# Shaping a nanobody against a DUF504 domain-containing protein

The target is a DUF504 domain-containing protein, or possibly one domain of it. The site spans strands carrying Trp69, Glu75, Ile77 and Gly81 to Thr83, loops bearing Glu14 and Thr72 to Gln74, and nearby helices.

Target sequence: METKFELIEKELIENLYFPTEQVLEELKDRTQLKAELERAQVLGNVEHAKIKIYFEDAVSKKVVDTTVWGVTDQEIILKKGVTIPIHRIYKIV

Starting nanobody: QVQLVESGGGLVQAGGSLRLSCTASGRTFGIYYMAWFRQAPGKEREFLATVKWSTGKAYYMDSVKGRFTISRDKGKNTVYLQMDSLKPEDTAVYYCTAKLGGGNTFGYWGQGTQVTVSS

Numbering runs sequentially along each chain, not by an antibody scheme. Every structure here is a computed model, and every binding outcome a prediction rather than a measurement. Each step alters the incumbent, the best design so far.

## Step 1

T50Y, K99R and T105R: keep or toss, binding-wise?

Keep; predicted binding improves, and this becomes the incumbent. In CDR2, position 50 leaves the target's Ile77 to pack on Thr72 and hydrogen-bond to Asp73's backbone. In CDR3, Arg99 retains lysine's salt bridge with Glu75 and adds a hydrogen bond to Thr83. Arg105 gains a salt bridge with Glu14, and its hydrogen bond moves from the backbone of Gly81 to that of Lys80. Arginine suits these acidic neighbours, but no single change can claim the gain.

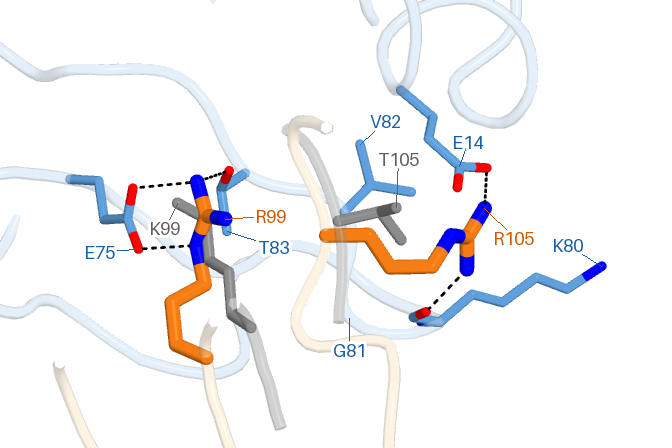
T105R and K99R near Glu14, Glu75 and Thr83, with old side chains gray, new ones orange and target residues blue. In every panel, a dashed line is a polar contact in that particular model; the text counts only contacts that most of the models share.

## Step 2

Would Y50F be a step backward for this binder?

Yes, modelled binding worsens. Phenylalanine still packs on the target's Thr72 but cannot hydrogen-bond to Asp73's backbone, suggesting that tyrosine's hydroxyl matters.

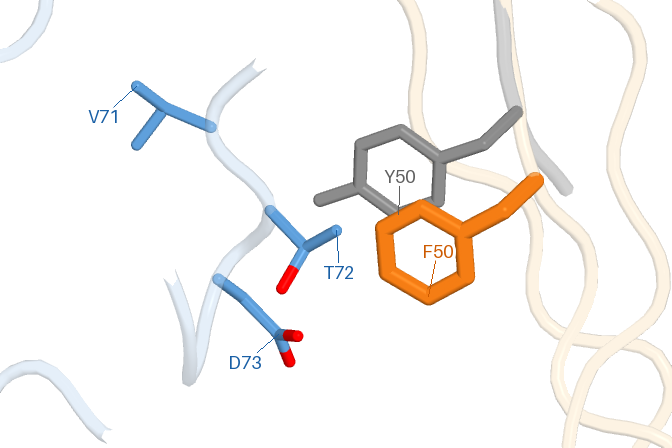
Y50F beside the target's Thr72 and Asp73.

## Step 3

Are S54G and G103S harmful or helpful to the complex?

Helpful, by prediction, and both carry forward. Position 54 in CDR2 has no lasting target contact either way. In CDR3, Gly103 only grazes the target's Glu14, whereas serine hydrogen-bonds to it. That may contribute, though the changes come together and framework contacts also shift.

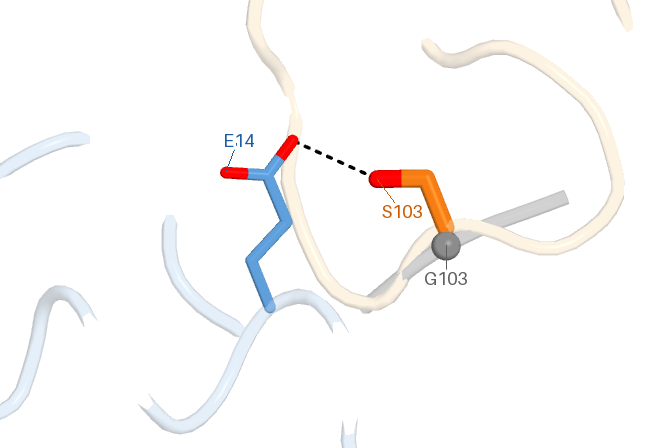
G103S beside the target's Glu14.

## Step 4

After R99L, how well does this binder bind?

Probably less well, according to the model. Leucine gives up the salt bridge with the target's Glu75 and the hydrogen bond to Thr83, which it now just brushes. This spot appears to want a positive charge.

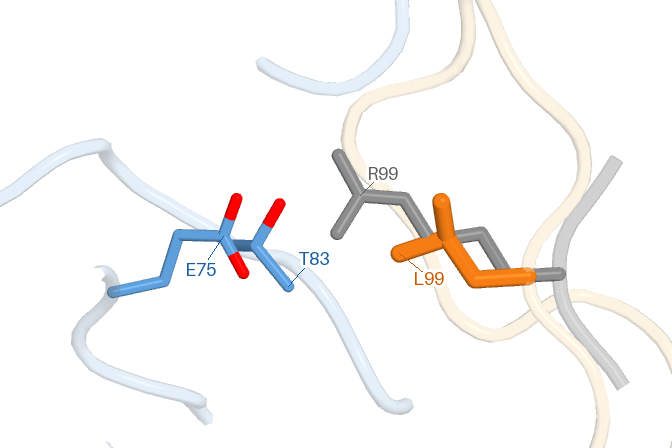
R99L beside the target's Glu75 and Thr83.

## Step 5

Y50T, R99K and R105T: keep or toss?

Toss; computed binding worsens when these starting residues return. Lys99 still pairs with the target's Glu75, but Thr50 loses the bond to Asp73, and Thr105 loses both the Glu14 salt bridge and the packing on Gly81 and Val82. This agrees with step 1 without separating the changes.

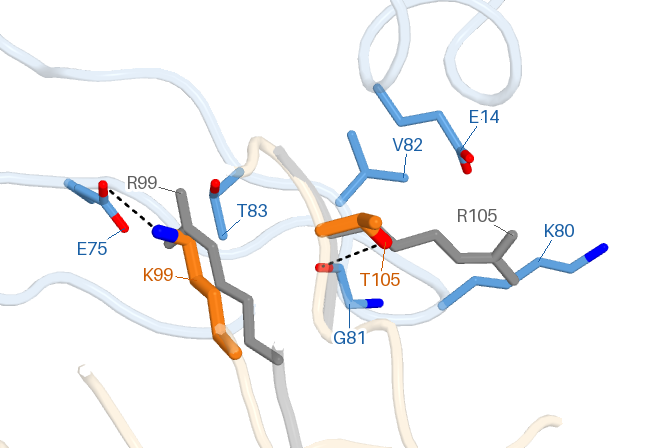
R105T and R99K near the target's Glu14, Glu75, Val82 and Thr83.

## Step 6

Would Y50T with R105G set this binder back?

Yes, predicted binding is far worse, and no reliable pose emerges. The changes remove the ring lying on the target's Thr72 and the side chain spanning Glu14, Gly81 and Val82. Glycine may also loosen CDR3.

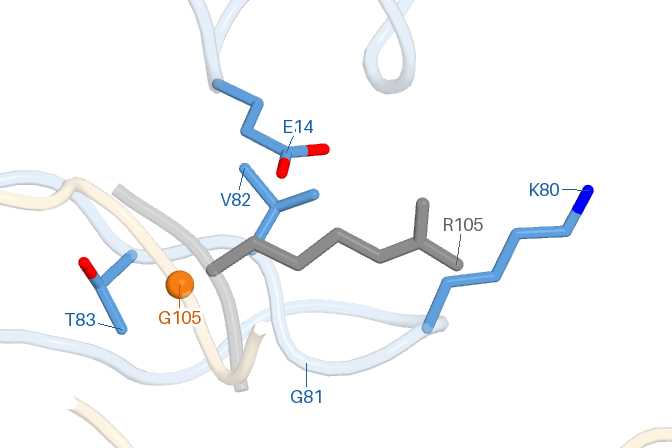
R105G near the target's Glu14, Gly81 and Val82.

## Step 7

Do Y50D, Y59G and R99Q harm or help the complex?

They harm it greatly in the model, which cannot place the binder with confidence. Both CDR2 rings on the target's Thr72 disappear, as does the charge pairing with Glu75. Asp50 might also repel Asp73, but the blame cannot be divided.

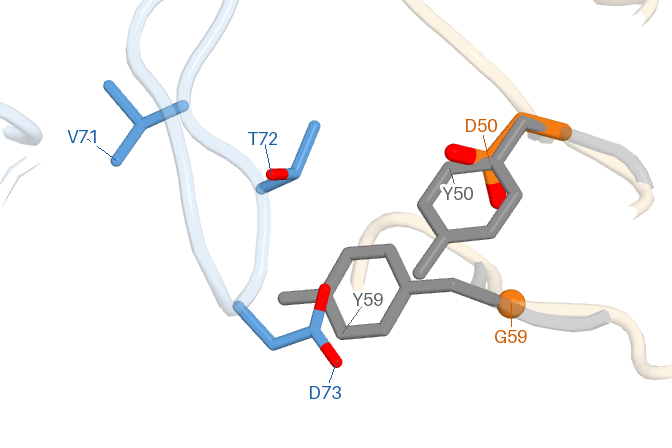
Y50D and Y59G laid onto the earlier pose, near the target's Thr72 and Asp73.

## Step 8

After F106W, how well does this binder bind?

Less well, the prediction says. This CDR3 position keeps its packing on the target's Ile77 and its backbone bond with Gly81, but loses Thr83. Nearby Ser103 and Asn104 each lose a bond to Glu14, so the larger ring may nudge the loop.

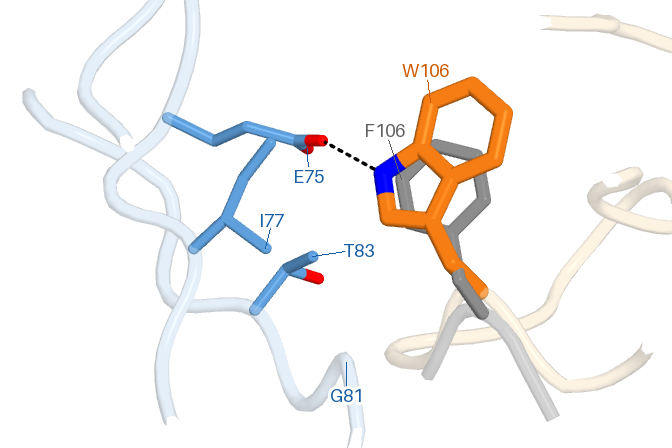
F106W among the target's Ile77, Gly81 and Thr83.

## Step 9

S103G, N104D and R105Y: keep or toss?

Toss; binding is predicted to be much worse, with no trustworthy pose. In the incumbent, all three CDR3 residues engage the target's Glu14. This variant removes a hydroxyl and a positive charge there and adds a negative one, a plausible but untangled-only-in-principle mix of causes, since all arrive at once.

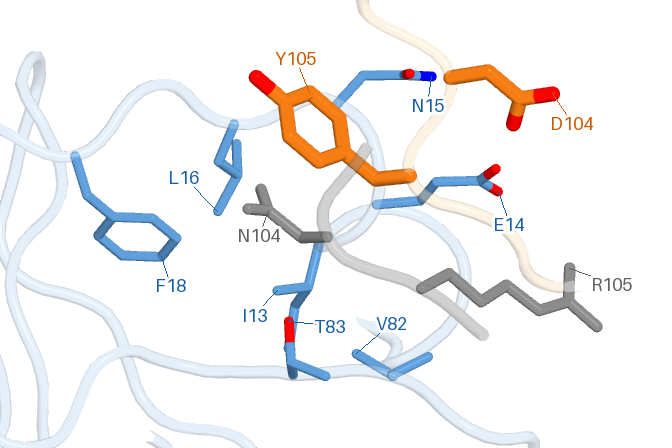
R105Y and N104D laid onto the earlier pose, near the target's Ile13, Glu14 and Leu16.

## Step 10

Would Y50T, R99L and S103G be a step backward?

Yes, modelled binding worsens and the pose shifts. Thr50 packs on the target's Ile77 instead of Thr72, and polar links to Asp73, Glu75 and Glu14 go. R99L alone already carries a cost, so the others' shares are unclear.

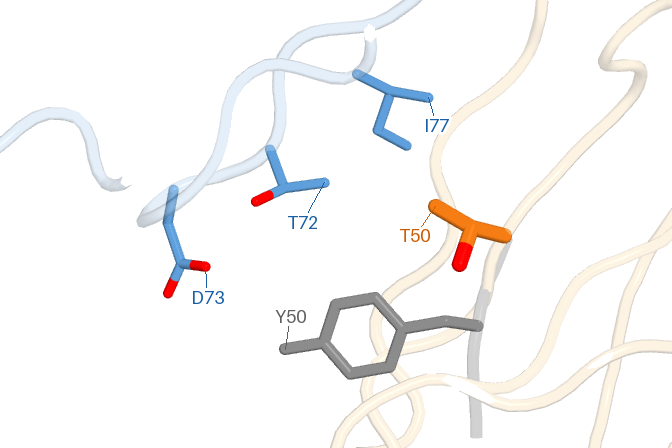
Y50T near the target's Thr72, Asp73 and Ile77.

## Step 11

Is Y59A harmful or helpful to the complex?

Neither; the prediction is roughly neutral, and the incumbent stays. Tyr59 packs on the target's Thr72 and Asp73, while alanine merely skims Asp73. The ring seems dispensable, perhaps because Tyr50 covers the same loop.

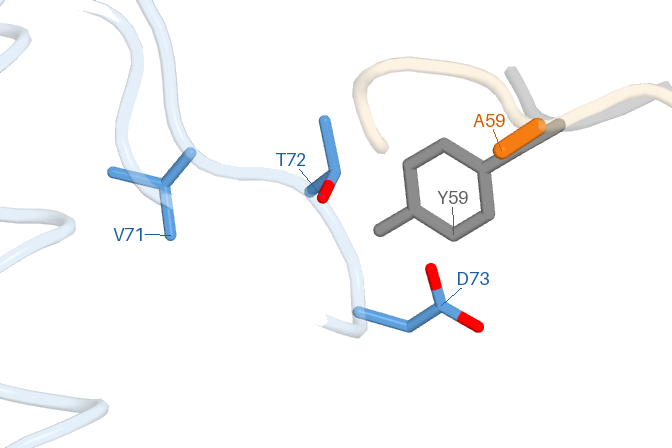
Y59A beside the target's Thr72 and Asp73.

## Step 12

After F106L, how well does this binder bind?

Far less well, by computation. Leucine retains contact with the target's Ile77 and Gly81 but loses Thr83, and framework contacts with Gly44, Asn45 and His48 drop away. The local loss hardly explains so large a fall; a flat ring may help seat the whole binder.

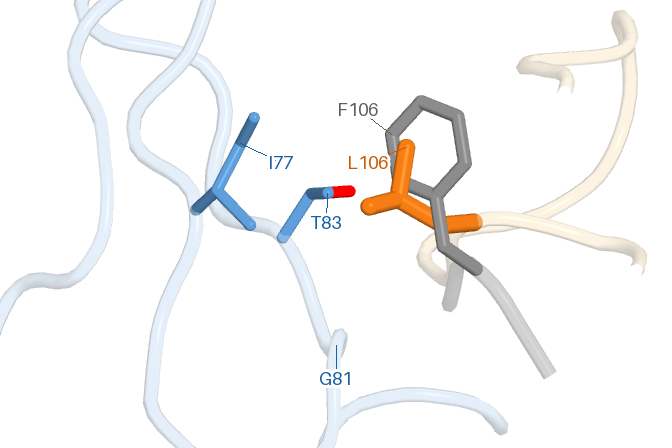
F106L among the target's Ile77, Gly81 and Thr83.

## Step 13

N104D: keep or toss, binding-wise?

Toss; predicted binding falls sharply, leaving no dependable pose. Asn104 hydrogen-bonds to the backbone of the target's Ile13, Glu14 and Leu16 and packs on Phe18. Aspartate has a similar shape but lacks the amide donor and puts negative charge beside Glu14, which likely breaks this network. This change alone could account for step 9.

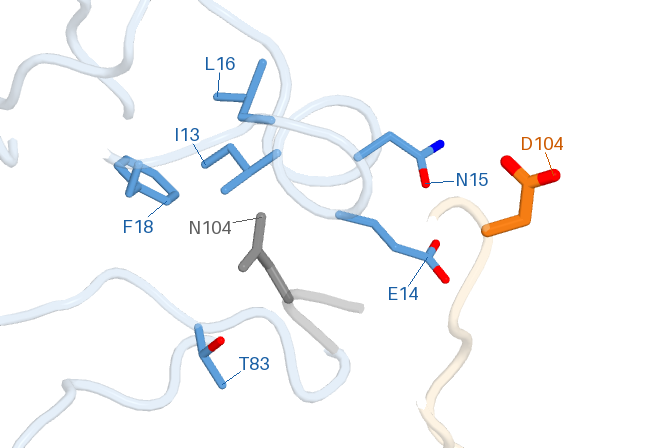
N104D laid onto the earlier pose, near the target's Ile13, Glu14, Leu16 and Phe18.

## Step 14

Would F106V be a step backward for this binder?

Yes, a large one in the model, which finds no convincing pose. Short, branched valine probably cannot span the target's Ile77 and Thr83. Given tryptophan and leucine too, the spot seems fitted to phenylalanine's size and shape.

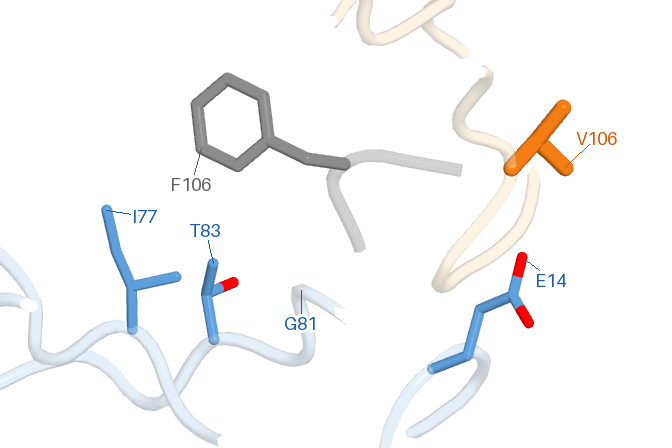
F106V laid onto the earlier pose, near the target's Ile77, Gly81 and Thr83.

## Step 15

Are Y50T, R99L and R105P harmful or helpful?

Very harmful to predicted binding, and the pose moves. Thr50 and Leu99 make only glancing contacts, while Pro105 packs on the target's Glu14 but not Gly81 or Val82. Both arginines' salt bridges vanish, and proline may additionally strain CDR3.

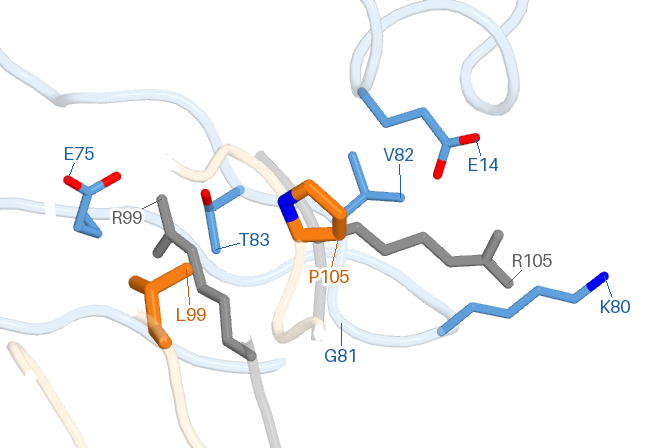
R105P and R99L near the target's Glu14, Glu75, Val82 and Thr83.

## Step 16

After Y33K, how well does this binder bind?

Probably better, according to the model, and this becomes the incumbent. In CDR1, Tyr33 scarcely reaches the target's Gln74. Lysine hydrogen-bonds to it and forms a salt bridge with Glu75. A second positive partner for Glu75, alongside Arg99, is the likely benefit.

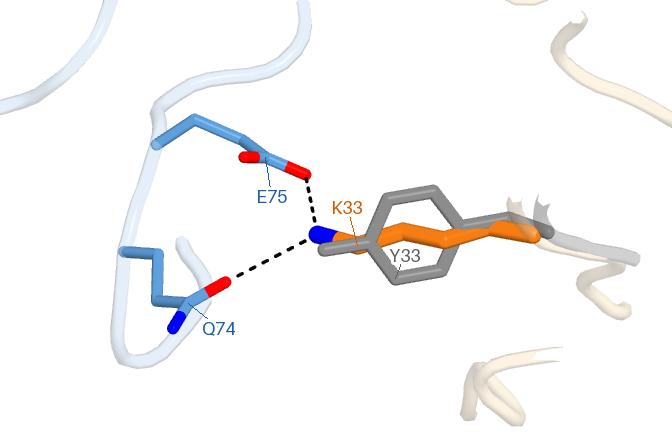
Y33K beside the target's Gln74 and Glu75.

## Step 17

S103L: keep or toss?

Either; computed binding is about the same, so serine stays. Leucine trades the hydrogen bond to the target's Glu14 for packing against it. Apparently either kind of contact serves.

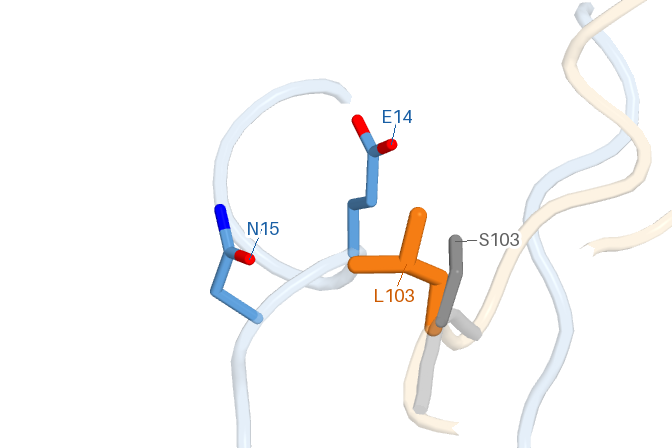
S103L beside the target's Glu14 and Asn15.

## Step 18

Would Y59S be a step backward?

No, the prediction is more like standing still, and Tyr59 remains. Serine replaces packing on the target's Thr72 and Asp73 with a hydrogen bond to Asp73. Like alanine, it suggests a tolerant position.

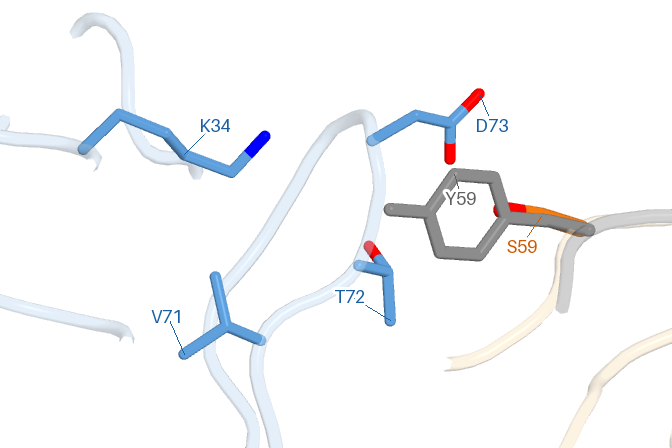
Y59S near the target's Thr72 and Asp73.

## Step 19

Are S103A and R105L harmful or helpful to the complex?

Neither; modelled binding is roughly unchanged, and the incumbent holds. Ala103 loses its hydrogen bond to the target's Glu14. Leu105 loses the salt bridge and the bond to Lys80, yet still packs on Glu14, Gly81 and Val82. Covering that surface, which threonine and proline do not fully manage, may matter more than charge.

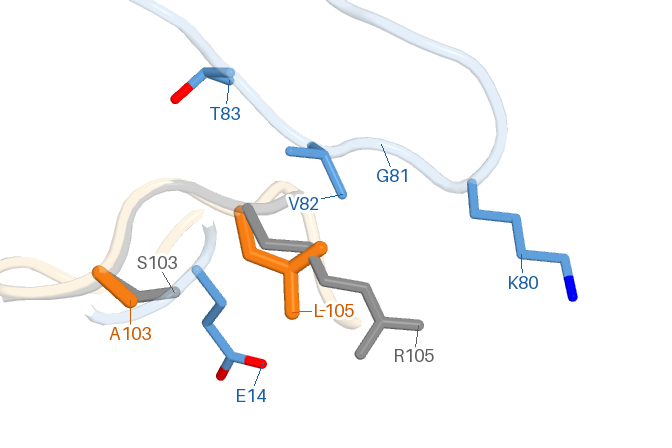
R105L and S103A near the target's Glu14, Gly81 and Val82.

## What this target wants

The best design comes from step 16 and carries Y33K, T50Y, S54G, K99R, G103S and T105R. It is predicted to bind far better than the start, with a confidently modelled interface.

Final sequence: QVQLVESGGGLVQAGGSLRLSCTASGRTFGIYKMAWFRQAPGKEREFLAYVKWGTGKAYYMDSVKGRFTISRDKGKNTVYLQMDSLKPEDTAVYYCTARLGGSNRFGYWGQGTQVTVSS

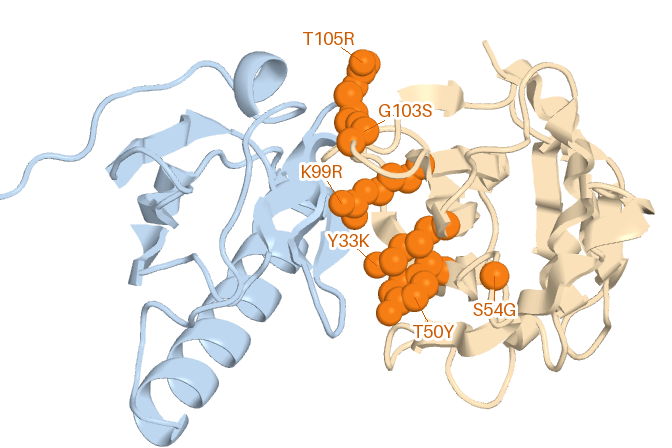
The final complex, with the target pale blue, the binder pale orange and side chains that differ from the start as orange spheres.

The predictions favor a CDR3 anchored by Asn104, bonding to the target's backbone around Glu14, and Phe106, lying across Ile77, Gly81 and Thr83. They favor positive side chains at binder positions 33 and 99 facing Glu75, and tyrosine at 50, with its hydroxyl reaching Asp73. Position 105 appears to need enough reach to cover Glu14, Gly81 and Val82, as arginine and leucine do. The framework's Phe37, Glu44 and Phe47 contact the surface around Trp69, but no step tests them.

Binder positions 59 and 103 tolerate several side chains. The predictions argue against aspartate at 104, larger or aliphatic replacements at 106, losing the charge at 99 or the hydroxyl at 50, and stripping several of these contacts at once.